# Mutating a helical minibinder against ribosomal protein bL25

The target was large ribosomal subunit protein bL25 from the Bacteroidota/Chlorobiota group, and the binder was a three-helix protein of 70 residues.

Target sequence: MSEIVLKVKRREVGKTAAKQLRKKGLIPGVFYTKDVKAIPIVTEFKPLKPIVHTTETKIVRLQIEGEDKEYRCILKDVQIDPIRDTISHFDLYGIHEGTRLTIEVPIVLKGQAIGVREGGTLQQSLSKVKVKCLPDKIPSHFEIDISNLKIGKAIHISDIQSEGIEFELSPETVIVACLAPRVSGR

Starting binder: MSLYERFIDQQSEIYARMYKREFPDESFERIRAVTRRLIERNFLYMMYKGNYYTFFKRIFRKLLRIFRRR

In silico complex, binder last:
């Protein structure tokens, strides 16, 4: 698990204040923990990019300007402007040693499905999965080998090997399936 | 090669193999290259907004605009 330093400033709350920050090219966010009330924060995109523009789960070493304390946290949520493909808001959640937390972990496919070679269509239902685990058990990502995935078959949550990790979705939940082609030339 | 670059390469290959069937006159190499660029430009949408199927269709619509002009 890699760690990244993120330096932020406190900001004013409110829709108008956040909107003005975004006009200046800044990204509003919030930091909170079980014990700490939400702290409204702001940063630039460039320092935030390696945390959000990634297929890995990262631990953030949060430094708030004017404070001596550093917080270890994870990216809990990201809000996207889907037209511009830009970040409009982000949530950081503080890590406490020995306390389980819920985190979304990316799913990365590996290999070329046999079913796709035979004309099928790959349909991935989950790009991320929520898990509950201790901080030292947080996976960077789940890698799923689809090489043997035939038309009419699927890979489920139960097919992921995991130790010390509790999935929030049921074991029979589909991650990815290979579907038969419906219409040629489409 | 970073994990991000491996992911982009893998997704581009997967998507391009499915898209190639819809553009028989375009080389696979060109389909893959354009697909890669489109995936990179829409990465945040893929990771944080849409499910995989809606993302697949989003990229396909953009390919149609590129390759099926009048």
């Amino acid at each position: 698990m890699s760690e990244i330093v993120l330096k932020v400033k406190r900001r004013e709350v409110g829709k108008t204040a956040a909107k003005q920050l975004r006009k200046k090219g800044l990204i509003p966010g919030v930091f909170y923990t079980k014990d700490v009330k939400a702290i409204p924060i702001v940063t630039e995109f460039k320092p935030l990019k390696p945390i959000v523009h990634t297929t890995e789960t990262k631990i953030v070493r949060l430094q708030i300007e004017g404070e001596d304390k550093e917080y270890r946290c994870i990216l809990k949520d990201v809000q996207i402007d889907p037209i511009r493909d830009t970040i409009s808001h982000f949530d950081l959640y503080g890590i406490h040693e020995g306390t389980r937390l819920t985190i979304e972990v990316p799913i990365v496919l590996k290999g070329q499905a046999i079913g796709v070679r035979e004309g099928g269509t790959l349909q991935q239902s989950l790009s991320k999965v929520k898990v509950k685990c201790l901080p030292d058990k947080i996976p960077s990502h789940f890698e799923i080998d689809i090489s043997n995935l035939k038309i009419g078959k699927a890979i489920h949550i139960s097919d992921i090997q995991s130790e010390g990790i509790e999935f929030e979705l049921s074991p029979e939940t589909v991650i990815v399936a290979c579907l038969a082609p419906r219409v040629s030339g489409r | 090669m970073s994990l991000y670059e491996r992911f982009i390469d893998q997704q581009s290959e997967i998507y391009a193999r499915m898209y190639k069937r819809e553009f028989p006159d375009e080389s696979f190499e060109r389909i893959r290259a354009v697909t890669r660029r489109l995936i990179e430009r829409n990465f945040l949408y893929m990771m944080y907004k849409g499910n995989y199927y809606t993302f697949f269709k989003r990229i396909f619509r953009k390919l149609l605009r590129i390759f099926r002009r009048r």

The site included a largely hydrophobic patch (target V52, L75, V78, I80 and I87), a loop spanning target H53 to E56, and a stretch from target T121 to K128. Binder helix 2 placed L44 and Y48 on the patch and F43 against the loop. Helix 1 also met the loop through L3, Y4 and F7, while helix 3 reached target Q124 and P82.

All structures and binding outcomes here were predicted computationally, and none was measured experimentally. Each mutant was made from, and compared with, the best design so far, called the incumbent.

## M46Y + F60W + R68L

M46Y + F60W + R68L was predicted to be tolerated without gain, so the starting design stayed. In helix 2, M46 had only grazed target S127, whereas tyrosine hydrogen-bonded to target Q124 and made a backbone hydrogen bond with S127. Neither W60 nor L68 engaged the target. Added hydrogen bonds did not guarantee an improvement.

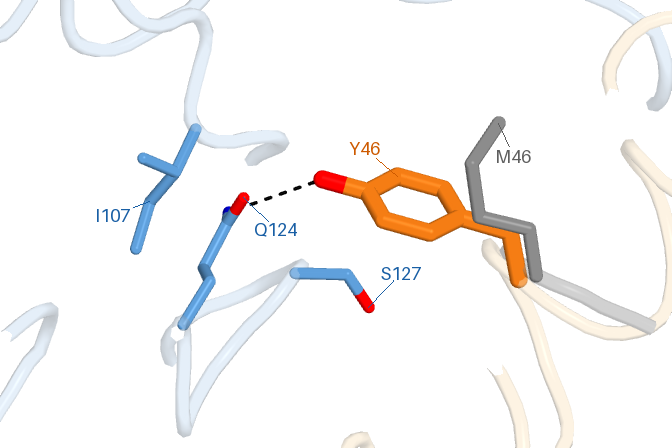
M46Y, with the old side chain gray, the new one orange, and target I107, Q124 and S127 blue. In every panel, a dashed line is a polar contact in that particular model; some don't hold up in repeat predictions, and the text doesn't count them.

## E40D + F43Y + Y52R

Predicted affinity was higher with E40D + F43Y + Y52R, which became the incumbent. Y43 kept the ring contacts with target H53, T54 and T55 and added a hydrogen bond to the T54 backbone. In helix 3, where tyrosine had leaned on target Q124, arginine hydrogen-bonded to Q124, its backbone and S127. D40 only brushed target H53. The new donors at 43 and 52 plausibly suited these polar surfaces, though their effects were not separated.

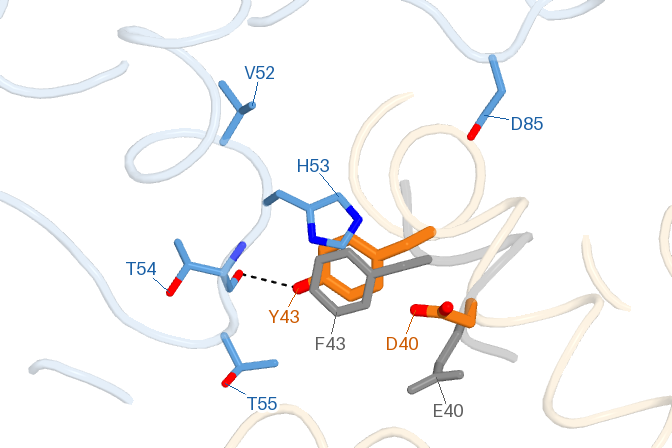
F43Y and E40D with target V52, H53, T54, T55 and D85.

## L3P + K49P

L3P + K49P scored below the incumbent and was dropped. L3, early in helix 1, had rested against target E56 and H141, and the loop residue K49 against target I80 and P82. Both prolines made only glancing contacts. Lost packing or a more constrained backbone could have been responsible.

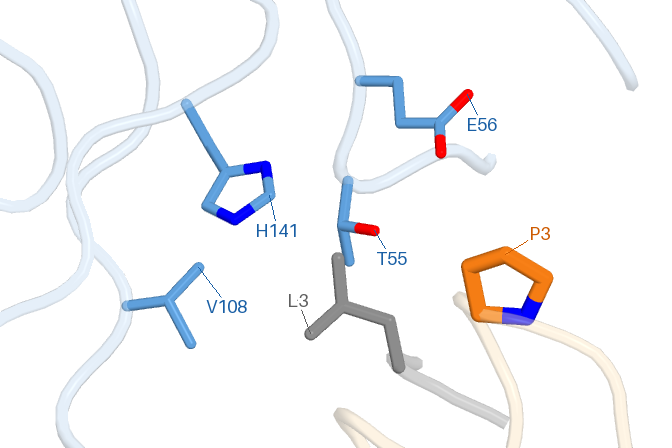
L3P with target T55, E56, V108 and H141.

## D25Q + K49G + F56Y

D25Q + K49G + F56Y was computed to be favorable and was carried forward. Positions 25 and 56 had no lasting target contact before or after. Glycine gave up most of lysine's contact with target I80 and P82, while binder L44 newly reached target F45. A more flexible loop may have let helix 2 settle better, but the mutated residues' own contacts did not explain the gain.

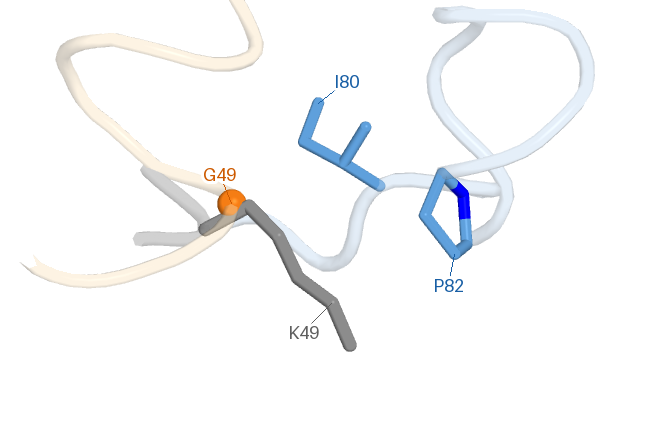
K49G with target I80 and P82.

## Y48F + R52L

The modelled interaction got weaker with Y48F + R52L, and the incumbent stayed. F48 still lay against target L75, V78 and I80 but, lacking a hydroxyl, lost the hydrogen bond to the target V52 backbone. L52 remained beside target Q124 and S127 without arginine's hydrogen bonds. Nonpolar contact apparently could not replace the polar bonds at one or both positions.

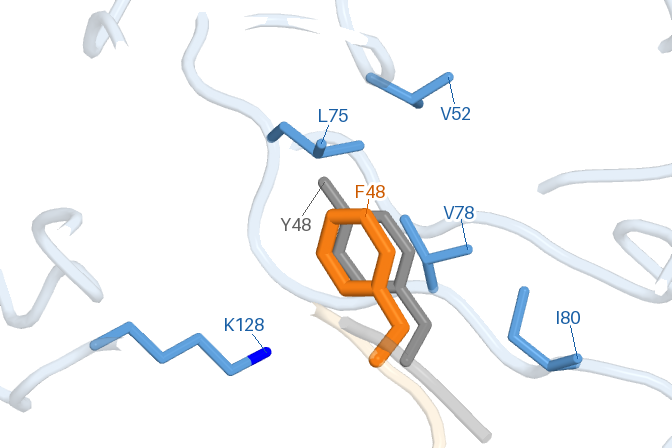
Y48F with target V52, L75, V78, I80 and K128.

## F28L + M46L

F28L + M46L, both in helix 2, scored above the incumbent and replaced it. Position 28 stayed out of the interface, and L46 just grazed target S127, where methionine had held no lasting contact. Binder Y48 even lost its bond to the target V52 backbone. The contacts did not explain the gain, which may have arisen within the binder's own fold.

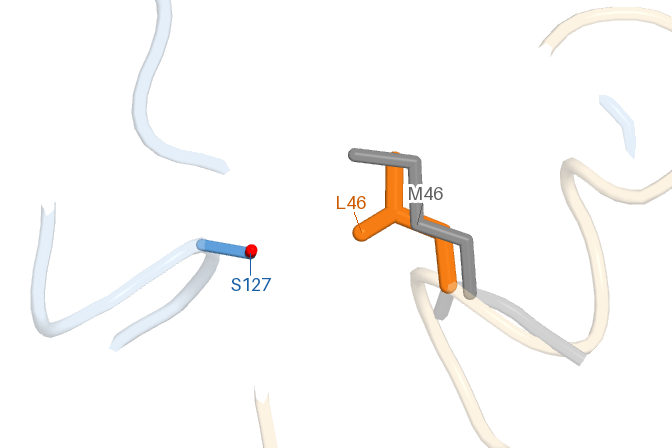
M46L with target S127.

## L3F + Y48K

L3F + Y48K was predicted to be severely damaging and was discarded. L3 had nestled among target T55, E56, V108 and H141, and Y48 had covered the hydrophobic patch. The mutant could not be placed reliably, so its contacts were unknown. Burying lysine's charge in that patch would probably be costly, although the bulkier F3 may also have contributed.

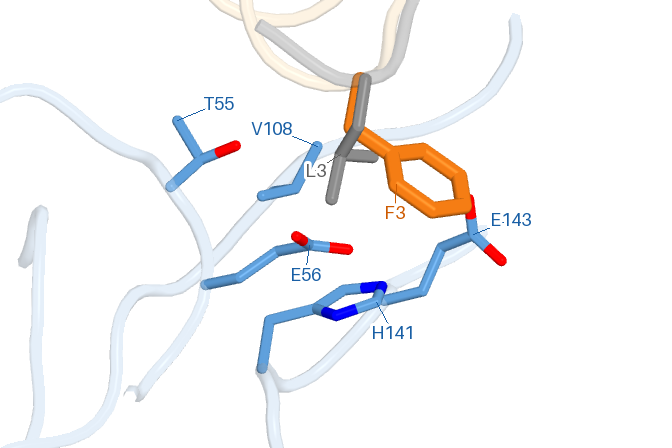
L3F laid onto the incumbent's pose, with target T55, E56, V108, H141 and E143.

## N42H + L46A

Predicted affinity was lower for N42H + L46A, which was not kept. In helix 2, histidine turned a marginal contact with target D85 into a hydrogen bond, while alanine no longer reached target S127. Binder M47 also left target P106, and R52 lost its bond to target S127. These losses may have outweighed the new bond.

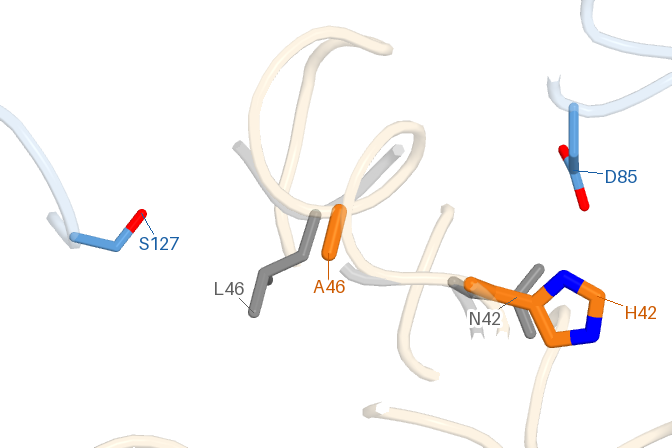
N42H and L46A with target D85 and S127.

## Y43F + R52Y

Y43F + R52Y, which restored two starting residues, scored far below the incumbent. F43 kept its ring contacts but lost the bond to the target T54 backbone. Y52 touched target Q123 and Q124 without arginine's hydrogen bonds. This rejected mutant supported the value of Y43 and R52 as a pair, without apportioning it.

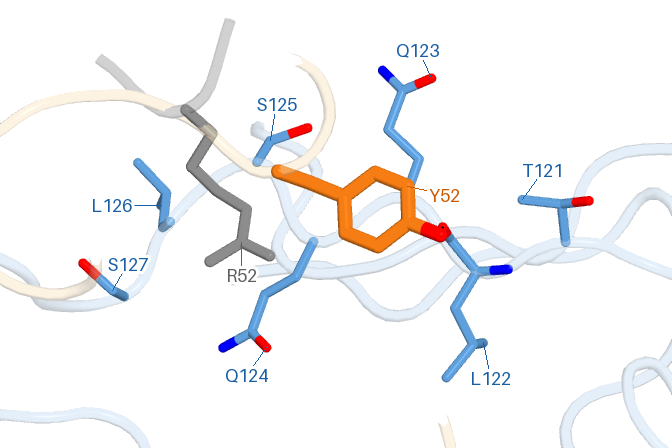
R52Y with the target stretch from T121 to S127.

## L3E + R21K + R52Y

L3E + R21K + R52Y was computed to be strongly unfavorable and was set aside. Replacing leucine with glutamate put a negative charge near target E56, a likely repulsion, and Y52 again lacked arginine's bonds. The binder shifted, with position 21 leaving target R182 to bond to the backbones of target V116, G119 and G120. Those bonds evidently did not compensate.

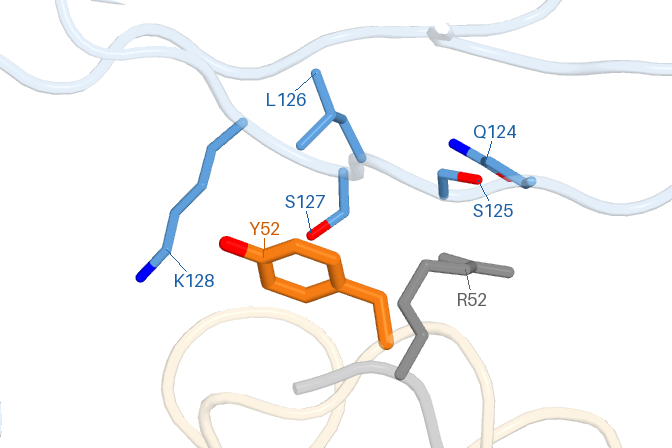
R52Y with the target stretch from Q124 to K128.

## L3I + Q11F + L44Y

With L3I + Q11F + L44Y, predicted affinity was far lower, and the incumbent stood. No dependable bound arrangement emerged. L44 had fitted among target F45, V52, H53 and I87, where tyrosine may have been too large. Phenylalanine could not reproduce Q11's hydrogen bond to target Q124, and isoleucine altered the shape at position 3, so the cause remained uncertain.

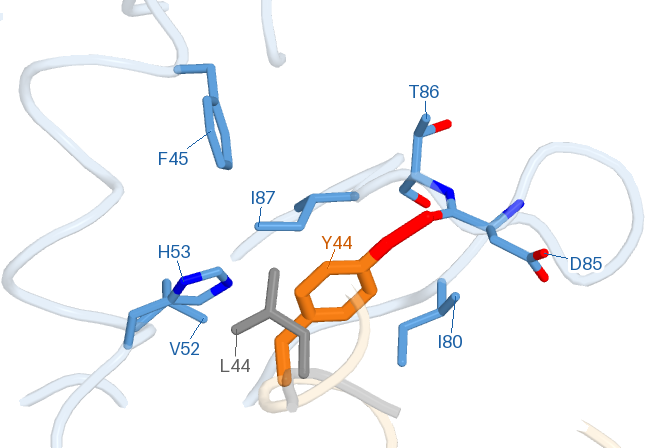
L44Y with target residues including F45, V52, H53 and I87.

## Y4L + Q11L + R58H

Y4L + Q11L + R58H scored far below the incumbent and gave no trustworthy model of the complex. Previously, Y4 had contacted target H53, Q11 had bonded to target Q124, and R58 in helix 3 had bonded to the target P82 backbone and formed a salt bridge with D85. Histidine, shorter and mostly neutral, was probably a poor substitute, but any of the mutations could have mattered.

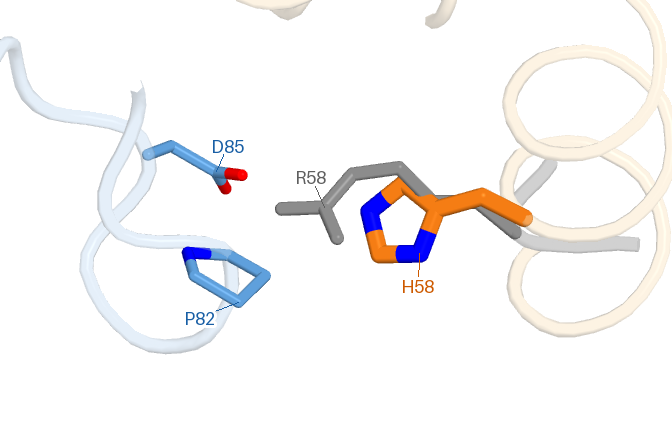
R58H laid onto the incumbent's pose, with target P82 and D85.

## F7Y + Q11R + R17N

The modelled interaction got much weaker with F7Y + Q11R + R17N, all in helix 1, and none was kept. Y7 preserved contact with target T55 and V108, and R11 still bonded to target Q124. However, the shorter N17 lost target V116, and binder R52 stopped packing against target Q124. These modest changes did not fully explain so large a drop.

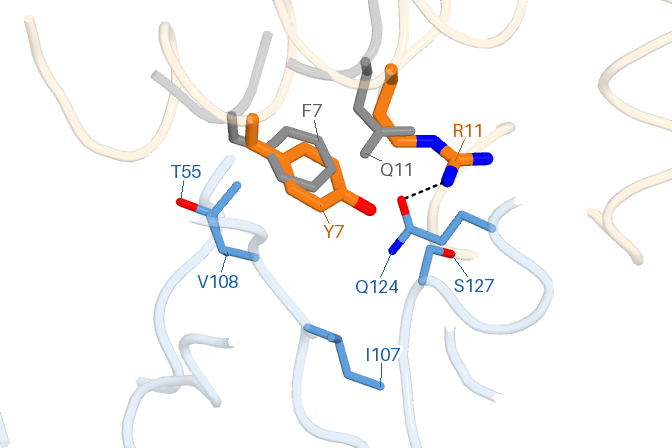
F7Y and Q11R with target T55, I107, V108, Q124 and S127.

## M18Q + Y43P + K57R

M18Q + Y43P + K57R was predicted to be highly damaging and was rejected. Position 18 remained marginal and position 57 stayed off the target. P43 retained only target H53, losing T55 and both the contact and hydrogen bond with T54. Proline, which also tends to disrupt helices, was the likeliest cause.

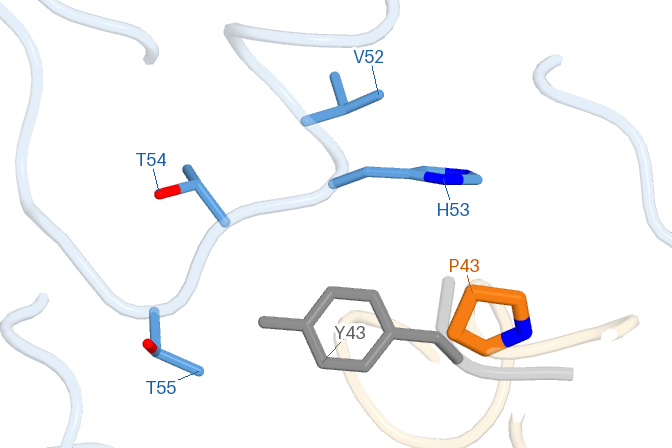
Y43P with target V52, H53, T54 and T55.

## R21K + L28F + R52Y

Predicted affinity was much lower for R21K + L28F + R52Y, leaving the incumbent in place. K21 drew back from target R182, and position 28 still made no lasting contact. Y52 once more exchanged hydrogen bonds to target Q124 and S127 for simple contact with Q123 and Q124. Every mutant carrying R52Y had suffered a large predicted loss, implicating that shared mutation.

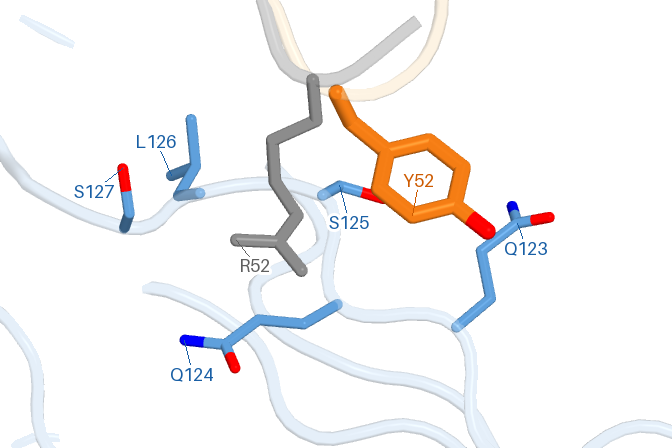
R52Y with the target stretch from Q123 to S127.

## R21K + Y45F

R21K + Y45F scored about level with the incumbent and was not adopted. K21 left the like-charged target R182 and only skimmed T121. Binder F45 kept tyrosine's contact with target P82 and added I80. Neither arginine at 21 nor the hydroxyl at 45 seemed essential, suggesting that R21K had not driven the earlier losses.

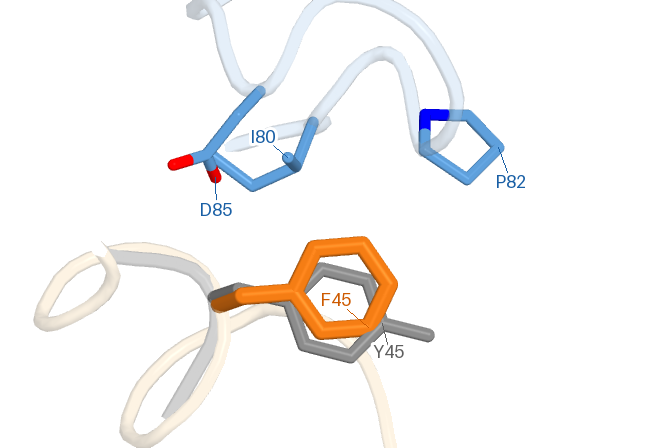
Binder Y45F with target I80, P82 and D85.

## L44I + L46V + R58V

L44I + L46V + R58V was computed to be very unfavorable and was dropped. I44 kept leucine's partners, but V46 no longer reached target S127, and V58 lost the bonds to target P82 and D85. Binder R6 also lost its salt bridge to target E143. Removing R58 was a plausible cause, as was placing several β-branched residues in helices.

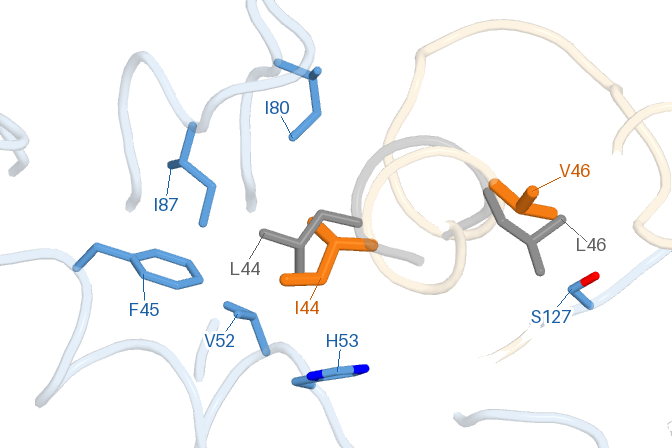
L44I and L46V with target F45, V52, H53, I80, I87 and S127.

## L3T + Y4F + L44M

L3T + Y4F + L44M scored far below the incumbent, which was retained. T3 kept target V108 and H141 but lost T55 and E56. F4 kept target H53 and added T54, whereas M44 lost target H53 while holding F45, V52 and I87. A poorer fit at either former leucine may have been responsible.

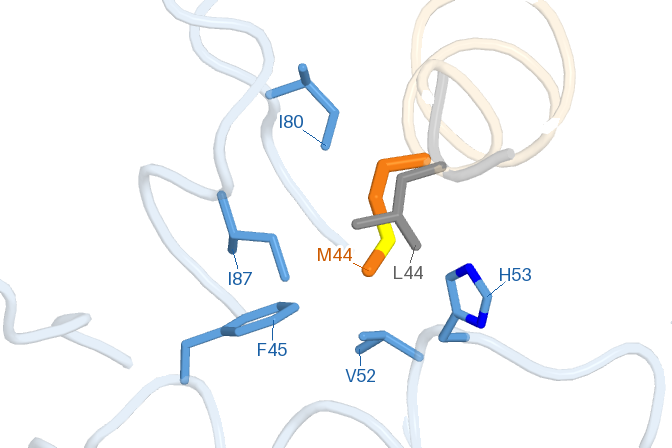
L44M with target F45, V52, H53, I80 and I87.

## The final design

The best design carried D25Q + F28L + E40D + F43Y + M46L + K49G + Y52R + F56Y. Its predicted affinity was far higher than the starting binder's, and its interface was modelled with confidence.

Final binder: MSLYERFIDQQSEIYARMYKREFPQESLERIRAVTRRLIDRNYLYLMYGGNRYTFYKRIFRKLLRIFRRR

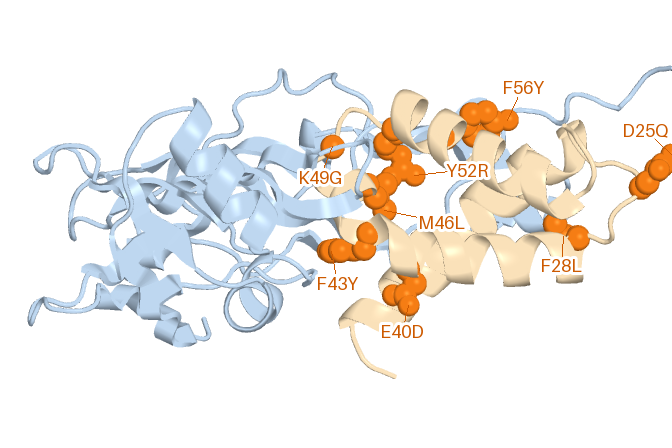
The final complex, with the target pale blue, the binder pale orange and the mutated side chains as orange spheres.

## What this target wants from a binder

The predictions favored a hydrophobic center with hydrogen-bonding residues around it, although mutations always came in groups, so individual preferences remained inferences. In helix 2, they favored leucine at 44 and tyrosine at 48 on the hydrophobic patch, with tyrosine at 43 bonding to the target T54 backbone. In helix 3, they favored arginine at 52 for target Q124 and S127, and at 58 for target P82 and D85. Helix 1 did best with leucine at 3, aromatic residues at 4 and 7, and glutamine at 11. Leucines at 28 and 46 and glycine at 49 accompanied gains despite little contact, while 21 and 45 accepted conservative changes.

The predictions argued against charge at binder positions 3 and 48, proline at the interface, reshaping L44, and trading either helix 3 anchor, R52 or R58, for a side chain that could not keep its polar bonds.